The binder covered a largely hydrophobic face of beta sheet on sugar fermentation stimulation protein A from Ruminococcus sp., a surface with exposed strand edges and charged loops along its rim. All structures and outcomes here came from a computational model's reading of the interface, and none was measured in a laboratory.

Target sequence: MFENIKIIKTEQKYKNSRFDFYLEADDKKIFVEVKGVTLEEDGIVMFPDAPTERGLKHLNELSLCIDEGYEAYVFFIVQMNDVKYFTSNVKTHKEFAEALIKARQKGVNIIALDCDVKEDSITAMNFVEIKL

Starting 94-residue minibinder: GRRRPLDLDREEDRVALAPLVYIAAAPYEGGLEMKSITVRLRPPVADVVYIDADGRRINLRLRYEENPDGNVVIYDPDDPEQRAIADELFAPFR

A model of the two together, with the target as the first chain:
């Protein structure tokens, strides 16, 4: 069902970044970065809502870990339902949008999930299609 | 008073996403096959109900344990390997 997860740790340092999660499953070592997404226009959700040099730095360093044999994930948590697709916000931060394309090409796993986020619960229901 | 909704811009609130990461990053084929994943926070644990694409229900309870250095370790205490790894990580602090 679930792969053989050994451990999950938060706030794990890699070079000059601190990623939200690090986990080991079987022989895989995996870094994970999570971004909340609330910007929506006509069913299209986008990240970021403002230029994010920290987010850009983290994404670039996350891409570097692939070269060292790590696996890497970026989770976009879409805090709404009934969305058409997720894309990057090119008008707001072109460099982040370009970095996201390059990260995916290098093997960073990009996942978008719609979620109902409450005080004491989170429910993920759908993958959101990613169009970059 | 009323509890605030989780705010994913806050680092401590992003820890609540660990069960989604647990499920999503572990699949052999690199993706989720699901109808839903519900995480209910009951510190120091989270109860997880995963409904797969076939409608099968999987229940999981994950423990969140903070070491004195401030890092949080998330593990299934009913999994002997995860339990042993967590026990080893916390041995210097006990």

At the start, the binder's first helix lay across target Phe21, Val32 and Phe75. Its first strand paired with target Ile122 and Ala124, and its fourth with target Ile8 and Thr10. Each design was built on and compared with the current lead, initially this sequence.

The first design changed binder arginine 2 to glycine, removing a loop side chain that only grazed target Glu119. Predicted affinity was essentially unchanged, and the current lead stayed. Gly2 made no lasting contact, suggesting that the arginine had contributed little.

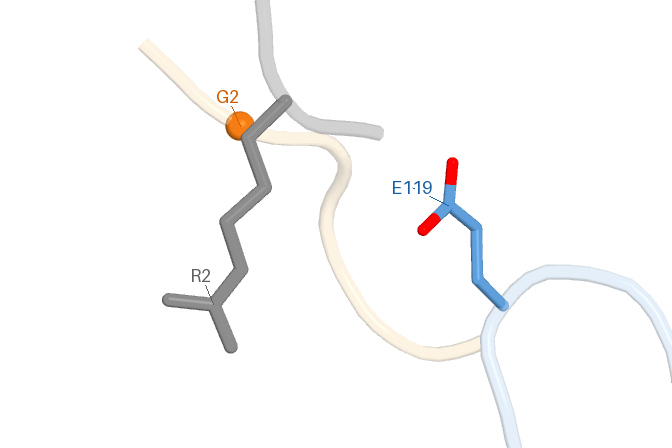
Arginine 2 to glycine near target Glu119, with the old side chain gray, the new one orange and target residues blue. Here and below, any dashes link polar atoms that lie close in one sampled model; the description keeps to bonds found in a majority of the models.

In the binder's first strand, methionine 34 to leucine replaced a residue resting on target Ala124, Met125 and Asn126. Predicted affinity increased greatly, and this became the current lead. Leu34 lay against target Phe127 and the binder shifted, with its Arg3 gaining a salt bridge to target Asp116 and its Glu11 leaving the like-charged target Glu11. The branched, less flexible leucine probably suited the aromatic patch and favored this new seating.

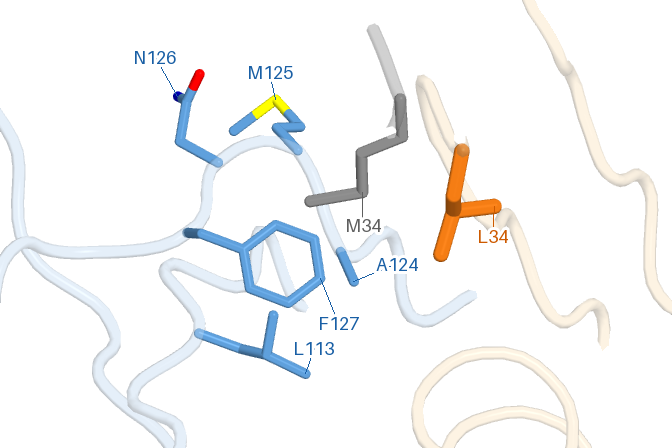
Methionine 34 to leucine, with target Ala124, Met125, Asn126 and Phe127.

Valine 21 to threonine altered a residue of the binder's first helix that touched target Phe21, Val32 and Phe75. The change was expected to hurt and was not kept. Thr21 traded target Phe75 for Leu23 as the binder moved, and binder Arg4 lost backbone hydrogen bonds to target Gln79 and Val117. In this setting, a hydroxyl among hydrophobic groups may have unsettled the pose.

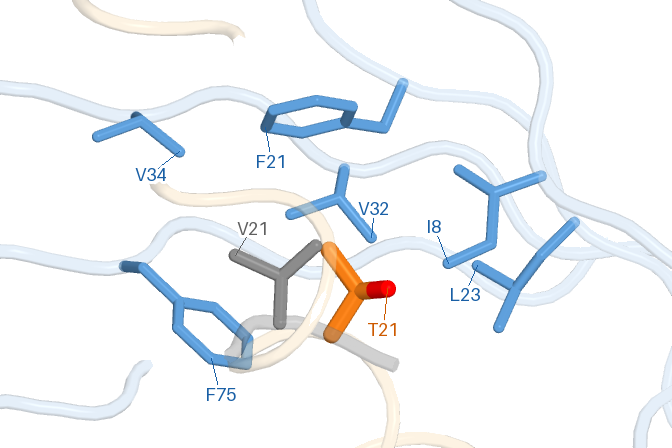
Valine 21 to threonine among target Phe21, Leu23, Val32 and Phe75.

Glutamine 82 to histidine followed in the binder's second helix, where the glutamine hydrogen-bonded to the backbone of target Phe2 and Glu3 and touched Asn4. With predicted affinity about level, the current lead stood. His82 kept those contacts and also leaned on target Phe2, so its ring apparently substituted for the amide.

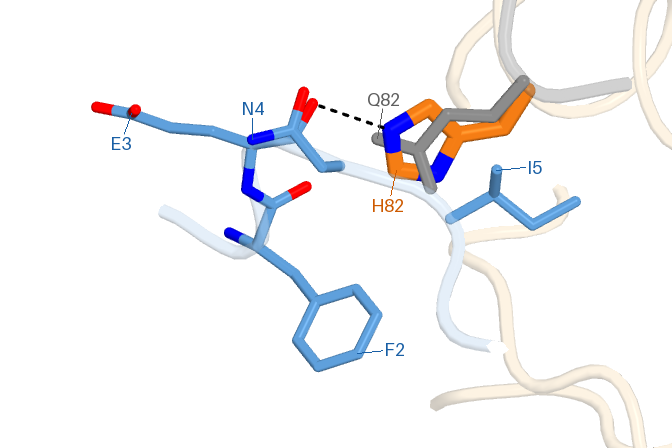
Glutamine 82 to histidine beside target Phe2, Glu3 and Asn4.

Binder leucine 34 to asparagine replaced the strand residue lying against target Phe127. Predicted affinity decreased sharply, so leucine stayed. Asn34 found no stable partner, and the salt bridge from binder Arg42 to target Asp120 disappeared. Because asparagine is about leucine's size but polar, the position probably depended on hydrophobic contact.

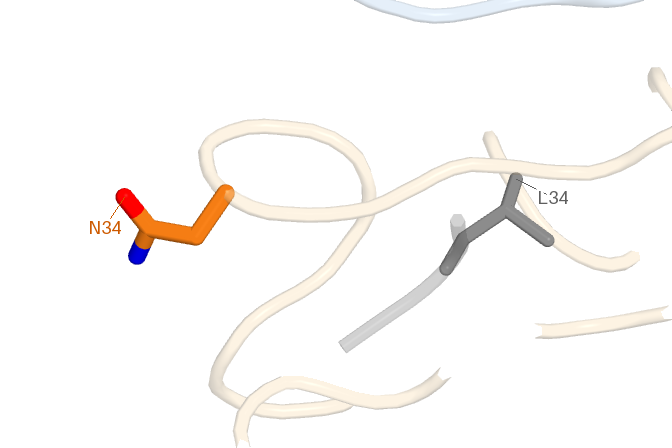
Leucine 34 to asparagine, with the old binder laid onto the new pose and no target residue near enough to draw.

One design combined valine 21 to threonine, asparagine 59 to valine, aspartate 76 to leucine and arginine 94 to glutamine. Binder Val21 sat on target Phe21, Val32 and Phe75, loop residue Asp76 brushed target Phe2, and the other two had no steady partners. Predicted affinity increased, and all four changes entered the current lead. Leu76 packed against target Asn4 and bonded to its backbone, Gln94 reached target Lys6, Thr21 kept target Val32 and Phe75, and Val59 remained off the interface. Since threonine alone had been unfavorable, the benefit probably involved its companions, though none was isolated.

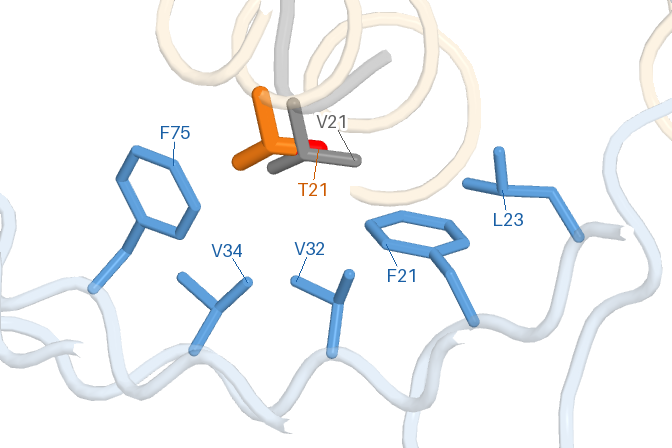
Valine 21 to threonine, with target Phe21, Val32 and Phe75.

Alanine 18 to phenylalanine came with threonine 38 to leucine, tyrosine 75 to isoleucine and glutamine 94 to tryptophan. Binder Ala18 touched target Ile8 and Phe21, Thr38 hydrogen-bonded to target Thr123, Tyr75 rested on target Ile5, and Gln94 on target Lys6. The set was expected to hurt and was dropped. The larger Phe18 and Trp94 found no new partners, Leu38 lost the hydrogen bond, and Ile75 only skimmed the target. Either weakened strand contact might have contributed.

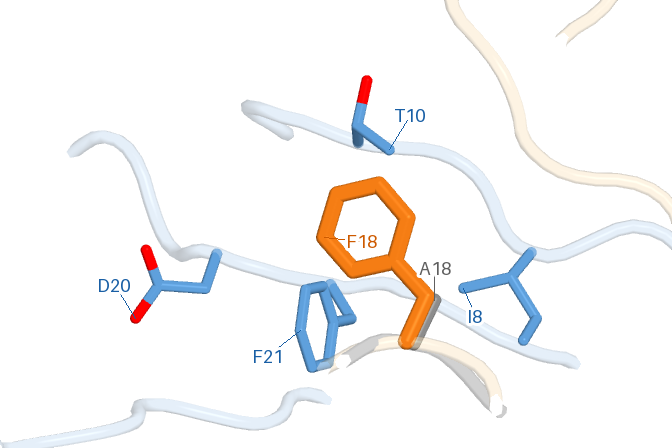
Alanine 18 to phenylalanine near target Ile8 and Phe21.

Tyrosine 22 to phenylalanine was paired with asparagine 71 to aspartate. In the binder's first helix, Tyr22 contacted target Lys6, Ile8 and Leu23, and in its fourth strand, Asn71 contacted target Ile7 and Lys9. Predicted affinity held steady, and neither was adopted. Phe22 kept the same partners, while Asp71 formed a salt bridge with target Lys9 and a hydrogen bond to the backbone of target Thr10. The cost of stripping water from the charges may have offset those bonds.

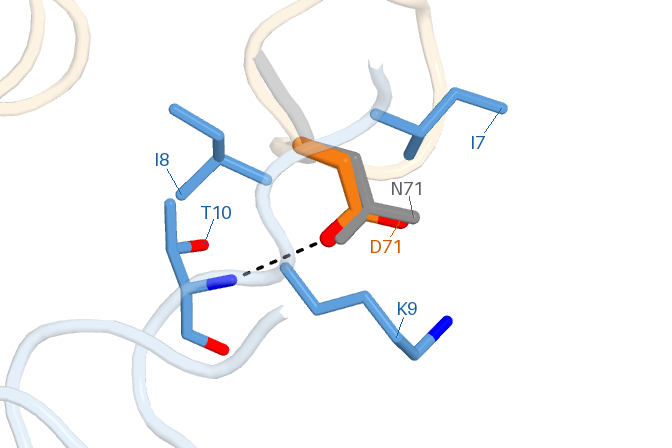
Asparagine 71 to aspartate beside target Ile7, Lys9 and Thr10.

The binder's opening loop received arginine 2 to phenylalanine and leucine 6 to phenylalanine. Arg2 had a backbone bond to target Glu119, and Leu6 lay on target Ile77 and Gln79. The pair was expected to make little difference, leaving the current lead in place. Both rings reached target Val117 and Ile122, but binder Arg3 lost its salt bridge and Arg4 its hold on target Val117. The loop seemingly exchanged one set of contacts for another.

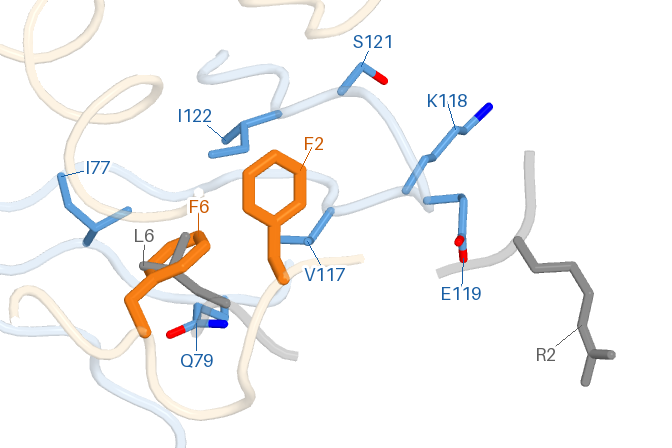
Leucine 6 and arginine 2, each to phenylalanine, with target Ile77, Gln79, Val117 and Ile122.

Arginine 3 to glutamate and arginine 42 to lysine altered binder loop residues that formed salt bridges with target Asp116 and Asp120, respectively. Predicted affinity hardly moved, and both arginines stayed. Glu3 sat near the like charge of target Asp116, and Lys42 only grazed target Asp120. These bridges therefore appeared dispensable, perhaps because water screened charges at the rim.

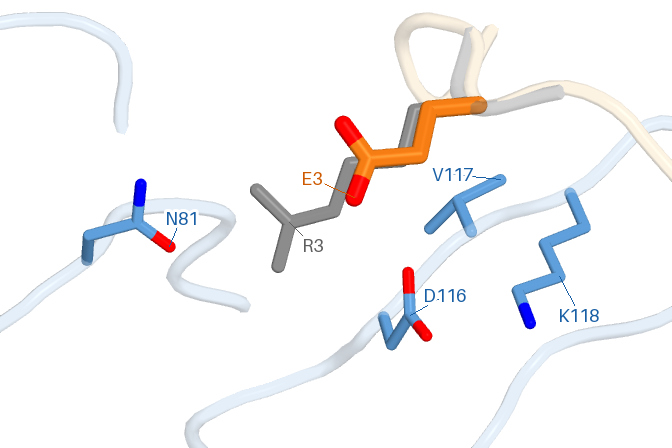
Arginine 3 to glutamate near target Asn81 and Asp116.

Next came arginine 14 to phenylalanine with threonine 38 to glutamine. Binder Arg14, in the first helix, lightly touched target Glu11 and Phe21, while Thr38 hydrogen-bonded to target Thr123. Predicted affinity decreased, and the pair was discarded. Gln38 preserved the bond, but Phe14 met target Asp120, Ser121 and Ile122 in a shifted pose that cost the opening loop contacts with target Asp116 and Val117. The new ring may have drawn the binder out of position.

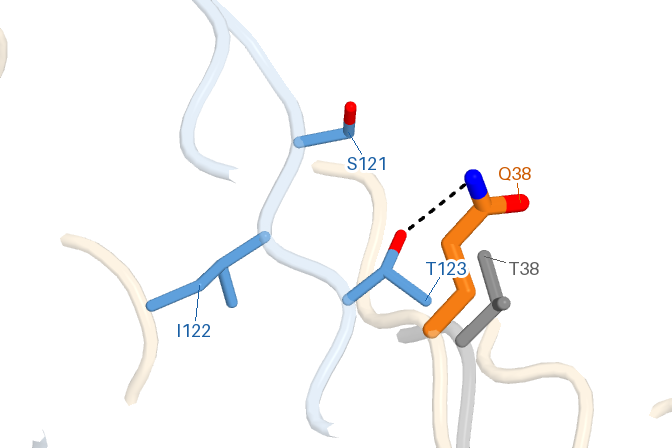
Threonine 38 to glutamine alongside target Ser121, Ile122 and Thr123.

Proline 5 to arginine and glutamine 94 to arginine changed opposite ends of the binder. Pro5 had brushed target Gln79 and Val117, and Gln94 had rested on target Lys6. The design was expected neither to help nor to hurt and was set aside. Arg5 reached target Thr38, while Arg94 made only glancing contacts, so small gains and losses possibly cancelled.

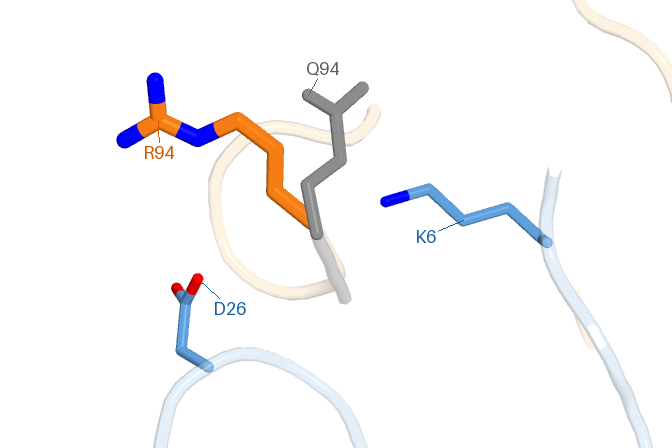
Glutamine 94 to arginine near target Lys6 and Asp26.

Another design joined arginine 3 to phenylalanine, alanine 18 to isoleucine, leucine 34 to phenylalanine and lysine 35 to arginine. Binder Arg3 paired with target Asp116, Ala18 touched target Ile8 and Phe21, Leu34 met target Phe127, and Lys35 skimmed target Ala124 and Met125. Together they decreased predicted affinity, and none was kept. Phe3 spread over a patch including target Gln79, Met80 and Cys115, Phe34 added target Ala124 and Met125, and the other two kept their partners. Binder Arg4 lost its backbone bond to target Val117. The added bulk may have disturbed the fit, but the contacts singled out no cause.

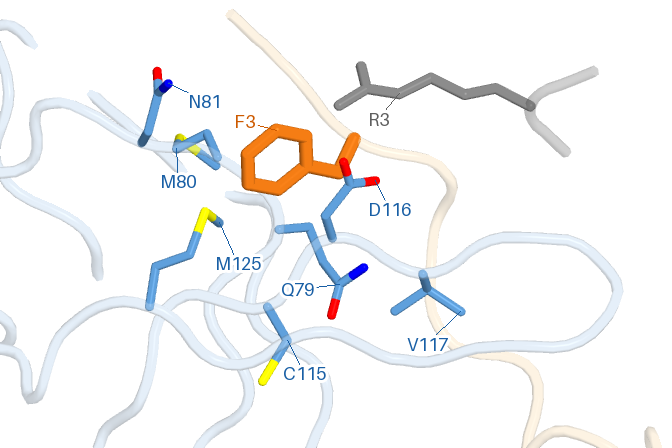
Arginine 3 to phenylalanine near target Gln79, Met80 and Asp116, with the old binder laid onto the new pose.

Isoleucine 74 to leucine accompanied alanine 91 to asparagine. Binder Ile74, in the fourth strand, bonded to the backbone of target Lys6 and touched Ile8, while Ala91 in the binder's second helix grazed target Asp26. Predicted affinity was similar, so the current lead remained. Leu74 kept the backbone bond without the side-chain contact, and Asn91 had no partner. Strand pairing probably mattered more here than side-chain shape.

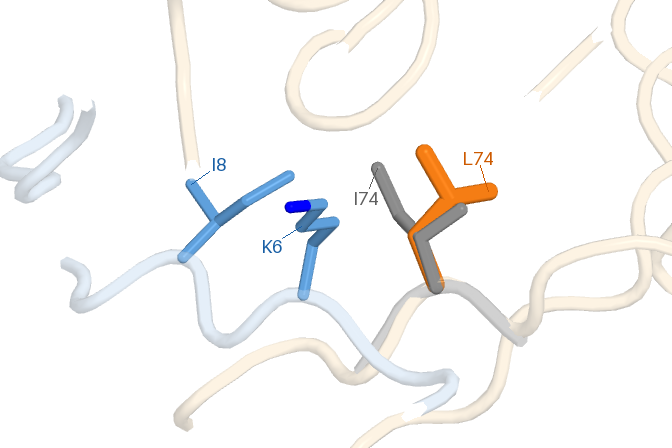
Isoleucine 74 to leucine beside target Lys6 and Ile8.

Arginine 2 to glutamate, arginine 3 to tyrosine, alanine 24 to tryptophan and valine 39 to threonine were tried together. Binder Arg2 and Val39 had backbone bonds to target Glu119 and Ile122, respectively, Arg3 paired with target Asp116, and helical Ala24 sat on target Phe75. This combination was expected to hurt and went no further. Trp24 extended to target Leu113, Ala124, Met125 and Phe127, and Thr39 kept its bond. Glu2 lost contact, Tyr3 moved to target Glu119 and Asp120, and binder Arg4 left target Val117. Crowding beneath the helix or the rearranged loop could have been responsible.

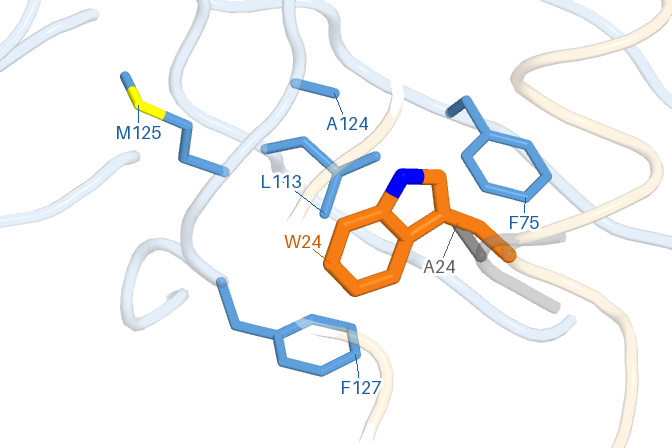
Alanine 24 to tryptophan among target Phe75, Leu113 and Phe127.

Glutamate 12 to aspartate and proline 27 to methionine changed two residues of the binder's first helix that lacked steady target contacts. Predicted affinity increased, and both joined the current lead. Asp12 remained off the interface and Met27 only brushed target Phe127, but binder Leu6, Leu8 and Ala16 gained contacts with target Val117, Val34 and Ile122, respectively. The effect seemed indirect. Removing a proline, which lacks the backbone hydrogen a helix uses for bonding, may have helped, although neither change was tested alone.

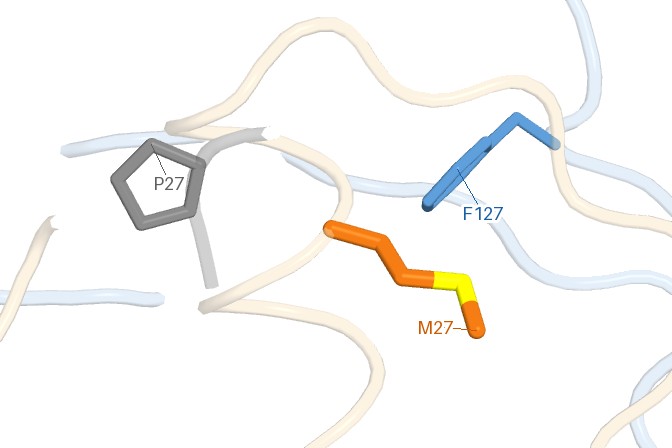
Proline 27 to methionine near target Phe127, with the old binder laid onto the new pose.

A further design combined arginine 2 to serine, tyrosine 22 to phenylalanine, isoleucine 37 to phenylalanine and leucine 41 to tyrosine. Binder Arg2 skimmed target Lys118 and Glu119, Tyr22 touched target Lys6, Ile8 and Leu23, and binder Ile37 and Leu41 had backbone bonds to target Ala124 and Asp120. No clear change in predicted affinity followed, and the current lead stood. Phe37 and Tyr41 kept those bonds and added packing, Ser2 made no contact, and Phe22 left target Lys6. Losses elsewhere, including binder Leu17 on target Ile77, may have balanced the gains.

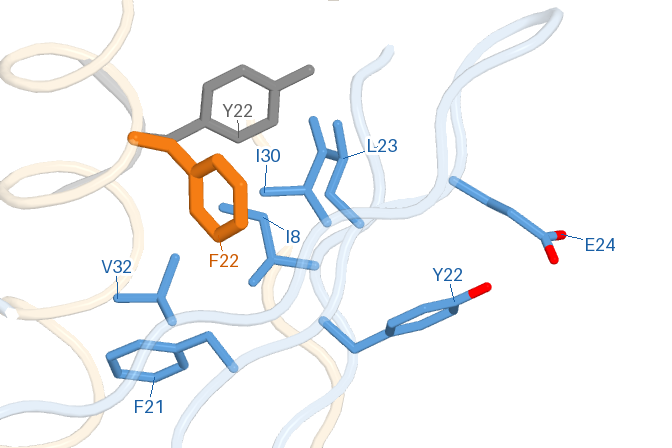
Tyrosine 22 to phenylalanine near target Ile8, Phe21 and Leu23.

Threonine 21 to valine restored the binder's original helix residue where threonine touched target Val32 and Phe75. Predicted affinity stayed about the same, so threonine was retained. Val21 regained target Phe21 without evident benefit, suggesting that the earlier preference for valine depended on the surrounding sequence and pose.

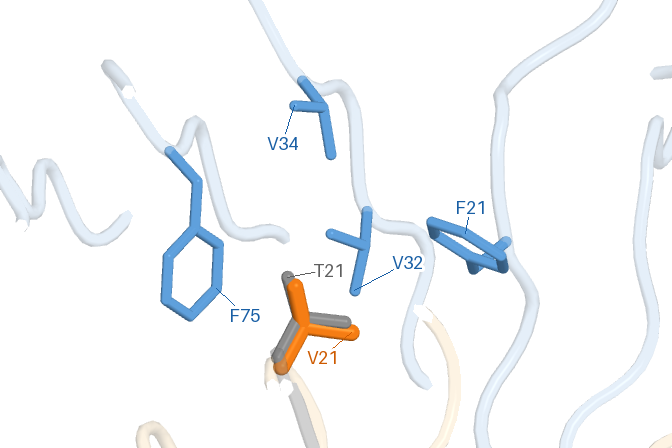
Threonine 21 to valine among target Phe21, Val32 and Phe75.

The best design overall carried Asp12, Thr21, Met27, Leu34, Val59, Leu76 and Gln94. Its interface was modelled with confidence, and its predicted affinity was far above that of the start.

Its sequence was: GRRRPLDLDREDDRVALAPLTYIAAAMYEGGLELKSITVRLRPPVADVVYIDADGRRIVLRLRYEENPDGNVVIYLPDDPEQRAIADELFAPFQ

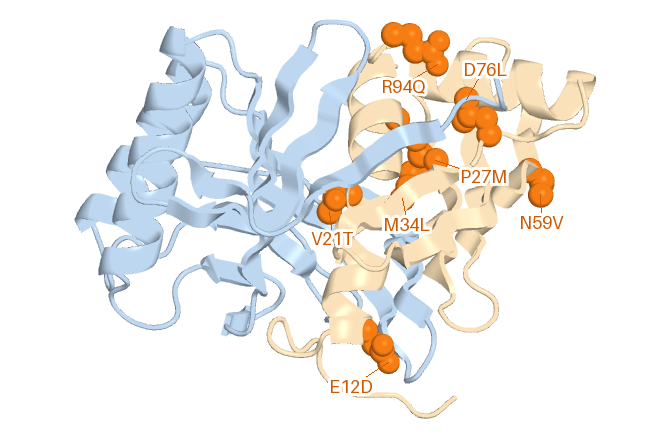
The whole final complex, with the target pale blue, the binder pale orange and side chains that differ from the start as orange spheres.

The predictions favored, most clearly, a medium-sized hydrophobic side chain at binder position 34, against target Phe127, where leucine far surpassed both methionine and asparagine. They also favored a first helix that covered the hydrophobic sheet with Leu17, Leu20, an aromatic ring at 22 and compact residues at 18, 21 and 24. Valine served at 21 in both settings tested, whereas threonine depended on context. Backbone pairing held both flanks, joining binder 37, 39 and 41 to target Ala124, Ile122 and Asp120, and binder 72, 74 and 76 to target Ile8, Lys6 and Asn4. A side chain at binder 38 able to hydrogen-bond to target Thr123, and a helix without Pro27, were plausible preferences that were never isolated.

The clearest thing to avoid was a polar residue like asparagine at binder 34. Designs with bulky hydrophobic groups at binder 14, 18 or 24 also lost predicted affinity, though always alongside other changes. Salt bridges at the rim and extra aromatic contacts in the loops brought little predicted benefit.